# Maturing a minibinder against an Algoriphagus sigma factor

Binding a charged helical surface poses a chemical problem: nonpolar side chains gain from burial, while charged and polar groups need partners to replace the water they lose. The target here, an ECF subfamily RNA polymerase sigma-70 factor from Algoriphagus, presents both kinds side by side.

Target sequence: MTAEQIIAGVKAKDRLTTEYLYKKYSKALYTVVCRIISNKQIAEEVFHDSFINITRKIQSEYVHDGHFYTWMANICRKFAKEKNKS

Starting binder, 94 residues: DDDDAAAAAAAAEEEDELEELMREIILLLILIVLFAESEEEERRYFRRLLKLFRKVKRRADEDSLRRFKRYLLRIVASLGGSGGRAVRRFIERN

Folding the sequences together gives this model.
Amino acid sequence: MTAEQIIAGVKAKDRLTTEYLYKKYSKALYTVVCRIISNKQIAEEVFHDSFINITRKIQSEYVHDGHFYTWMANICRKFAKEKNKS
Amino acid sequence: DDDDAAAAAAAAEEEDELEELMREIILLLILIVLFAESEEEERRYFRRLLKLFRKVKRRADEDSLRRFKRYLLRIVASLGGSGGRAVRRFIERN
């Protein structure tokens, strides 16, 4: 599936597309979180919070500009930095 | 050298299996909450969920299982929606 197909399916609330998004990107995005958060259990929680936020933003406001992975990775970094704040 | 690499690989495989099971459970919870408009689909996902919980219970120690359940309840609360109540009850029961 292309990024455009994934985005369209997530907007349509298609469960197979959401599962494909997770399975395709979860390890890479989790690795992004682990670069910021060393505790594996906390990193798992932050990654999954980020994934939930990503799906909601695709459904509400995301406009695809050709940088889909980078956009998702930036959300993961934002969530991880917020978790580490104080 | 080869013995050290084999031991590290074996340890990594064991951690990956439990982590994969936990990630599969989290994915199913997300799918149930996002698509819980059909009772038939909900039952199908709960059967898968029950099988995965049994595997995690056999592998994880009690402290890890308690932390995992608490985390799942937090996810369900943050997702909201009509399917969240059924998932919350399932987690609390098990």
């Amino acid at each position: 599936m292309t990024a455009e197909q994934i985005i369209a399916g997530v907007k349509a609330k298609d469960r197979l597309t959401t599962e494909y998004l997770y399975k395709k990107y979860s390890k890479a995005l989790y690795t992004v979180v682990c670069r910021i958060i060393s505790n594996k259990q906390i990193a798992e929680e932050v990654f999954h919070d980020s994934f939930i936020n990503i799906t909601r933003k695709i459904q509400s406001e995301y406009v695809h500009d050709g940088h889909f992975y980078t956009w998702m990775a930036n959300i993961c970094r934002k969530f991880a930095k917020e978790k580490n704040k104080s | 050298d080869d013995d050290d690499a084999a031991a590290a690989a074996a340890a990594a495989e064991e951690e990956d299996e439990l982590e994969e099971l936990m990630r599969e459970i989290i994915l199913l919870l997300i799918l149930i909450v996002l698509f819980a408009e059909s009772e038939e689909e909900e039952r199908r996902y709960f059967r898968r969920l029950l099988k995965l919980f049994r595997k995690v219970k056999r592998r994880a120690d009690e402290d890890s299982l308690r932390r995992f359940k608490r985390y799942l309840l937090r996810i369900v609360a943050s997702l909201g929606g009509s399917g969240g109540r059924a998932v919350r009850r399932f987690i609390e029961r098990n």

Every structure, and every gain, loss or tie described here, is a computational estimate rather than a measurement. Each mutant is built on the best design so far and compared with it. All mutations are in the binder.

## Aspartate in place of Ala8, glutamine in place of Leu27

This helix 1 mutant comes out behind in the prediction, with no reliable binding arrangement. Ala8 has no steady target contact, whereas Leu27 rests against target Glu19 and Tyr22. A polar amide may suit that aromatic neighbor poorly, although either mutation could be responsible.

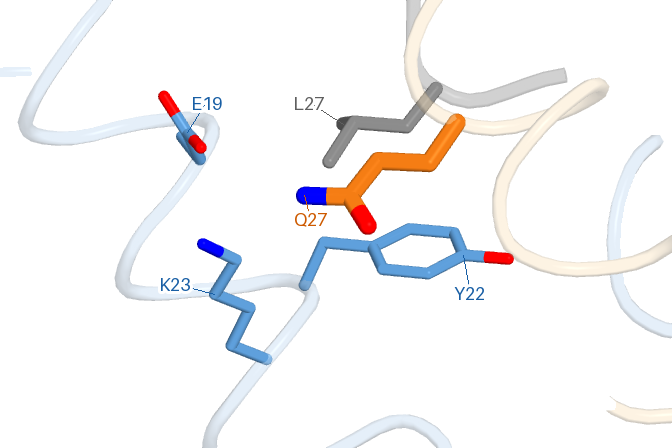
Glutamine in place of Leu27 near target Glu19, Tyr22 and Lys23, with the old side chain gray, the new one orange and target residues blue. Each close-up shows one of several predicted models, with close polar atoms joined by dashes; a bond that most other predictions lack is treated as absent in the text.

## Glycine in place of Ala11

Predicted binding is essentially unchanged by this helix 1 mutation. Ala11 makes no lasting contact, and glycine only grazes target Lys27 as the binder shifts. The starting design stays.

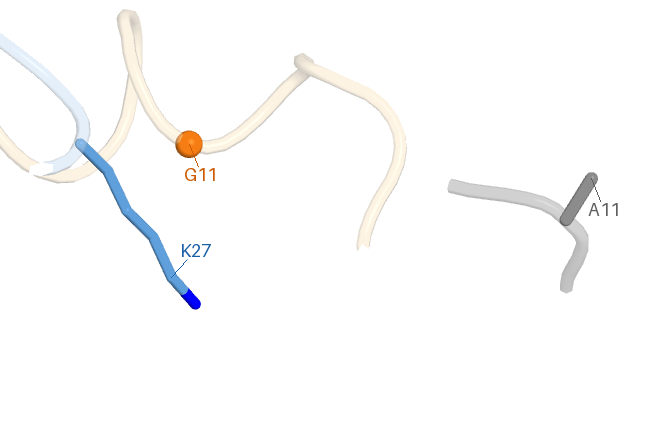
Glycine in place of Ala11 near target Lys27, with the old binder superimposed on the new pose.

## Histidine in place of Arg67, alanine in place of Val87

Computed binding stays about level, and neither mutation is kept. Both arginine and histidine merely brush target Gln41 from helix 3, while position 87 in helix 4 stays off the interface.

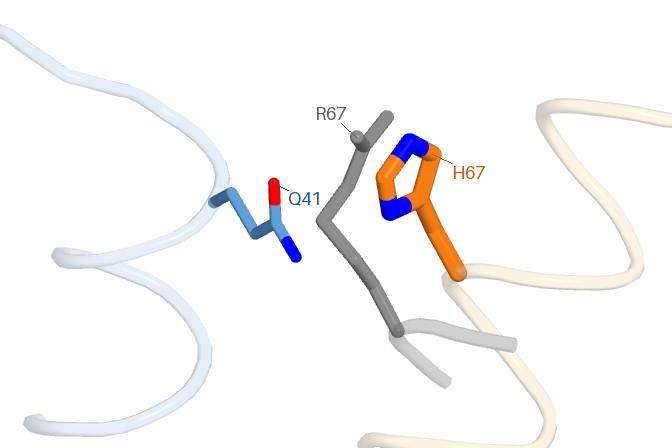
Histidine in place of Arg67 near target Gln41.

## Methionine in place of Leu34

Predicted affinity increases, and this helix 1 mutation is carried forward. Leucine has no steady contact, but the longer, flexible methionine just reaches target Thr55, Arg56 and Gln59. The binder also shifts, pairing its Glu37 with target Arg15 and settling its Arg67 against target Gln41, so the benefit may be indirect.

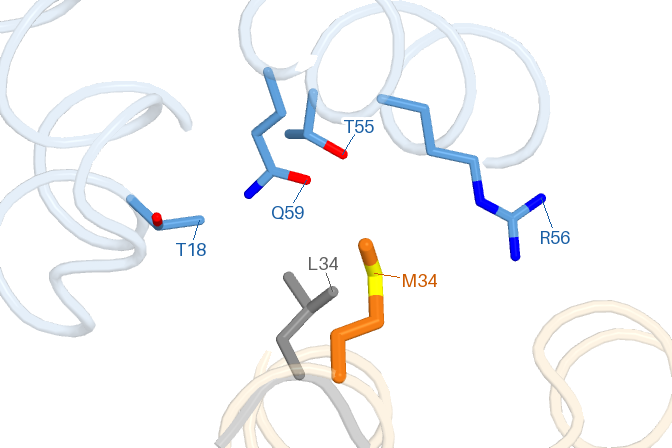
Methionine in place of Leu34 near target Thr18, Thr55, Arg56 and Gln59.

## Leucine in place of both Glu13 and Arg23

Computed binding goes down sharply for this helix 1 mutant, which finds no dependable pose. Glu13 only skims target Tyr30 and Thr31, but Arg23 lies against target Tyr30 and forms a salt bridge with target Glu44. Leucine cannot supply that charge, making position 23 the likelier cause.

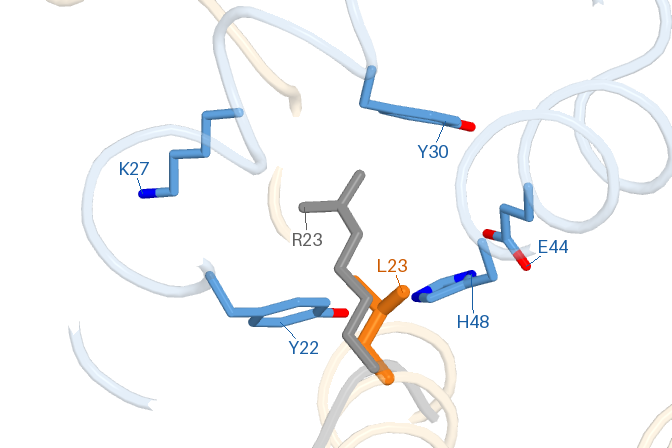
Leucine in place of Arg23 near target Tyr22, Tyr30 and Glu44.

## Glutamine in place of Glu13, phenylalanine in place of Leu31

The mutant falls far behind in the prediction, and its placement is uncertain. Leu31, in helix 1, fits against target Arg15, Thr18 and Glu19, where a rigid ring may be too bulky. However, both this mutant and the previous one remove Glu13, so that loss may matter too.

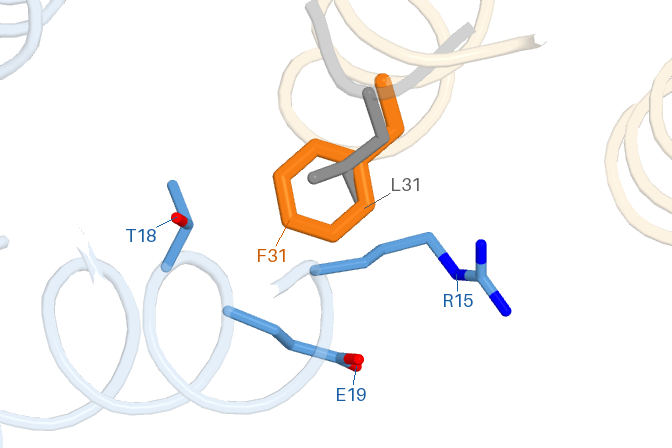
Phenylalanine in place of Leu31 near target Arg15, Thr18 and Glu19.

## Aspartate in place of Glu24, isoleucine in place of Arg67

Predicted affinity decreases. Position 24 in helix 1 stays clear of the target, while the shorter isoleucine gives up most of Arg67's contact with target Gln41. Binder Tyr71 gains hydrogen bonds, but binder Ile30 loses target Ile52, perhaps an unfavorable trade.

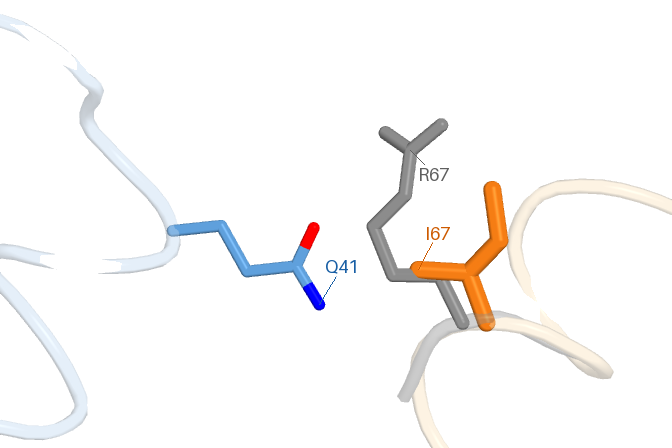
Isoleucine in place of Arg67 near target Gln41, with the old binder overlaid on the new pose.

## Glutamine in place of Glu19, tyrosine in place of Phe35, arginine in place of Ser64

Predicted binding is greatly improved, and all three mutations are kept. In helix 1, binder Glu19 sits close to the like charge of target Glu44; neutral glutamine removes that repulsion and hydrogen-bonds to target Glu44 and Tyr30. Tyr35 retains phenylalanine's packing against target Lys13, Arg15 and Thr18, and its hydroxyl allows hydrogen bonds to target Thr18 and Gln59.

In helix 3, Arg64 lies against target Gln41, which serine scarcely reaches. Each mutation is chemically plausible, but their contributions cannot be separated.

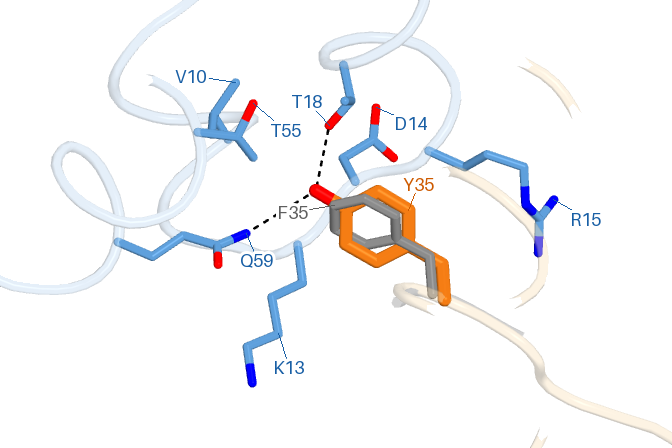
Tyrosine in place of Phe35 near target Lys13, Arg15, Thr18 and Gln59.

## Serine in place of Asp1, proline in place of Ser78

These loop mutations are expected to enhance affinity, and both are retained. Neither new residue holds a target contact: Ser78's faint touch on target Arg56 disappears, as does the salt bridge from binder Glu41 to target Arg15. Proline might stiffen its loop, but the contacts do not explain the gain.

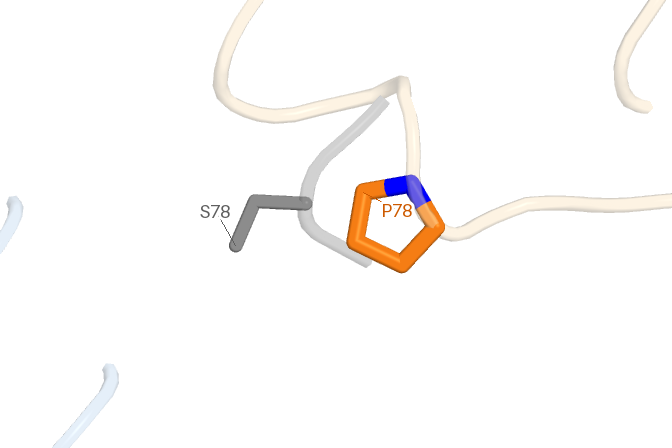
Proline in place of Ser78, with the old binder superimposed on the new pose and no target residue close enough to draw.

## Aspartate in place of Ser38, phenylalanine in place of Leu49

Computed binding goes up, making this the best design so far. Neither position, in a loop and helix 2 respectively, contacts the target steadily before or after. The effect may lie in subtle repositioning: binder Met34 now meets target Ile52, and binder Glu41 regains target Arg15, although some packing is lost elsewhere.

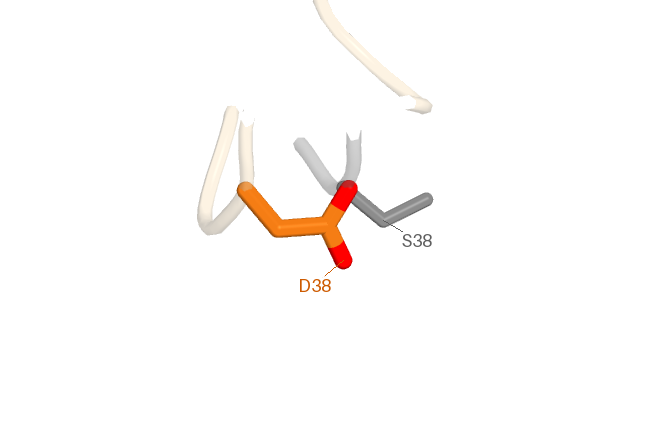
Aspartate in place of Ser38, with no target residue near enough to show.

## Methionine in place of Arg23, histidine in place of Arg67

Predicted binding is reduced. Met23 packs against target Phe47 and His48, abandoning target Tyr30 and Glu44. Arg67 by now forms a salt bridge with target Glu45, which histidine does not maintain. Histidine seemed harmless when Arg67 hardly met the target, a reminder that a mutation's cost can depend on its background.

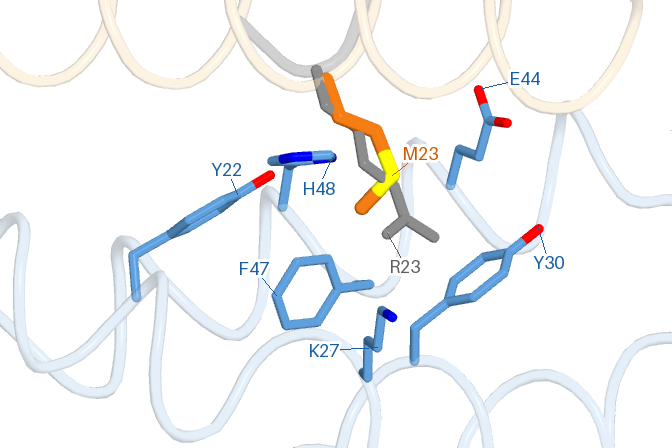
Methionine in place of Arg23 near target Tyr30, Glu44, Phe47 and His48.

## Methionine in place of Arg23, histidine in place of Arg67, glutamate in place of Arg85

This mutant also comes out behind the best design so far in the prediction. The same salt bridges vanish, and position 85 in helix 4 is out of contact with either charge. Binder Arg70 picks up target Glu45, apparently without making up the loss.

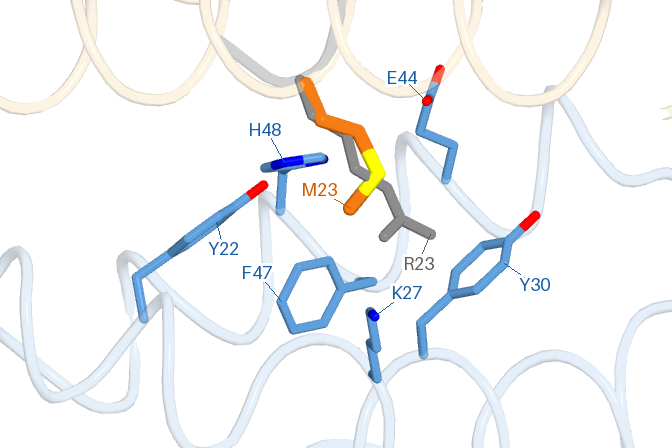
Methionine in place of Arg23 in the triple mutant, near target Tyr30, Glu44, Phe47 and His48.

## Valine in place of Met22, phenylalanine in place of Glu24

This helix 1 pair is expected to reduce affinity. Neither position engages the target, yet binder Met34 loses target Ile52 and binder Tyr71 loses its packing with target Asp49. Valine's weak helix preference could contribute, but direct contacts offer no explanation.

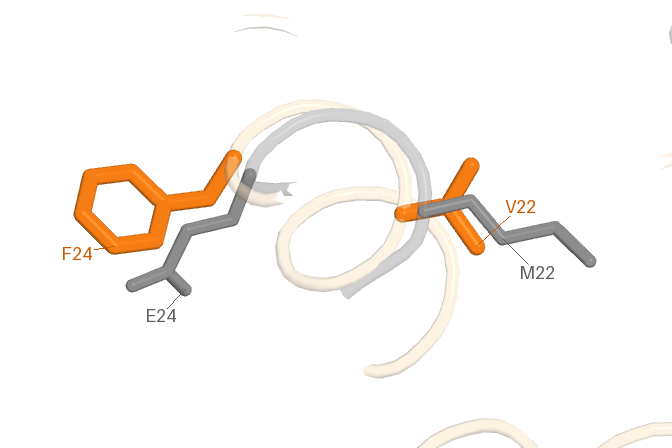
Valine in place of Met22 and phenylalanine in place of Glu24, with no target residue close enough to draw.

## Methionine in place of Leu27, isoleucine in place of Tyr45, methionine in place of Phe68

Predicted affinity decreases steeply. Met27 keeps target Tyr22 and adds target Glu19 and Lys23, so broader contact is no guarantee. In helix 2, Ile45 still touches target Arg15 but lacks tyrosine's hydrogen bond. Met68 loses a marginal contact with target Gln41, and neighboring Arg67 loses its salt bridge. The missing polar interactions may explain the drop.

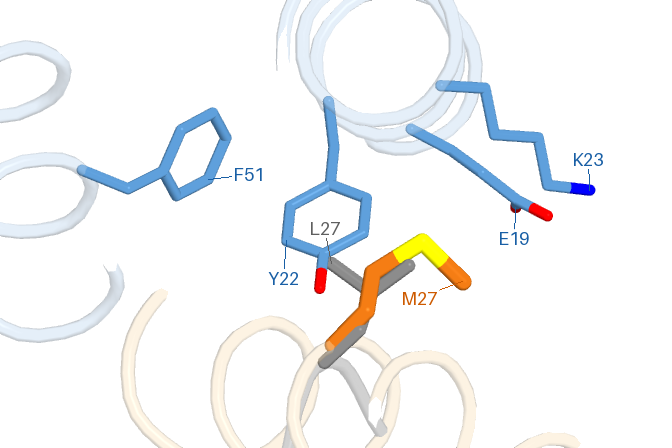
Methionine in place of Leu27 near target Glu19, Tyr22 and Lys23.

## Isoleucine in place of Arg23, tyrosine in place of Leu27, glutamine in place of Arg67

Predicted binding is greatly reduced, and no trustworthy pose emerges. The mutant removes the charges facing target Glu44 and Glu45 and puts a larger ring where leucine meets target Tyr22. Any of these could be costly.

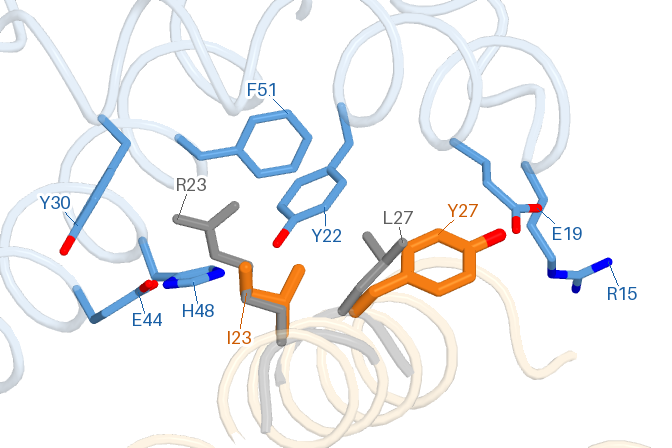
Isoleucine in place of Arg23 and tyrosine in place of Leu27, overlaid on the earlier pose near target Tyr22, Tyr30 and Glu44.

## Arginine in place of Pro78

Computed binding goes down. Unlike proline, arginine reaches from the loop to form a salt bridge with target Asp49. Meanwhile, binder Ile30 and Met34 lose packing with target Phe51 and Ile52, and binder Tyr45 loses its hydrogen bond to target Arg15. The new ion pair seems not to repay that disturbance.

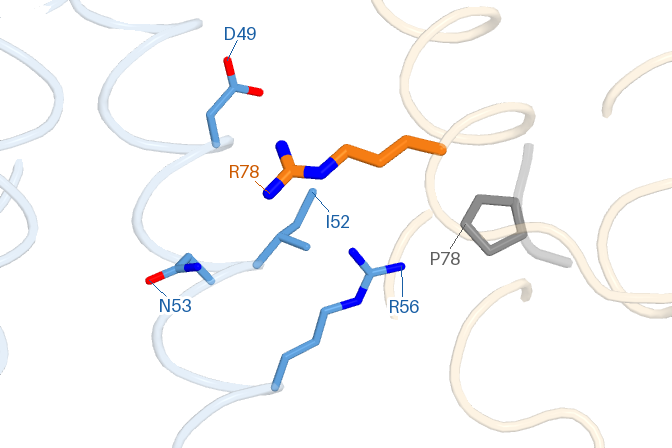
Arginine in place of Pro78 near target Asp49, Ile52 and Arg56, with the old binder overlaid on the new pose.

## What this target wants from a binder

The best design overall carries Ser1, Gln19, Met34, Tyr35, Asp38, Phe49, Arg64 and Pro78. It comes out far ahead of the start in the prediction, with a confidently modelled interface.

Final sequence: SDDDAAAAAAAAEEEDELQELMREIILLLILIVMYAEDEEEERRYFRRFLKLFRKVKRRADEDRLRRFKRYLLRIVAPLGGSGGRAVRRFIERN

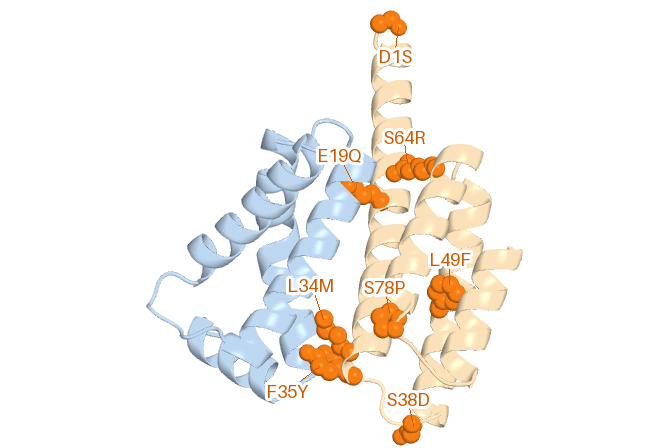
The final complex, with the target pale blue, the binder pale orange and side chains that differ from the start as orange spheres.

The predictions favor an aliphatic face on binder helix 1: Ile26 against target His48, Leu27 against Tyr22, Ile30 against Phe51 and Ile52, Leu31 against Arg15 and Thr18, and Met34 against Ile52 and Thr55.

Around it, they favor matched polar groups. Binder Arg23, Arg67 and Arg74 pair with target Glu44, Glu45 and Asp49 respectively, and binder Glu41 with target Arg15. Neutral Gln19 suits target Glu44, while Arg64 contacts target Gln41. Tyrosines at binder positions 35, 45 and 71 combine packing with hydrogen bonds, to target Thr18 and Gln59, Arg15, and Asp49 respectively.

The predictions argue against an acid facing target Glu44, nonpolar replacements for binder Arg23, and aromatic bulk at binder positions 27 and 31, though these lessons come from combined mutations. They also disfavor adding a peripheral salt bridge at the expense of central packing.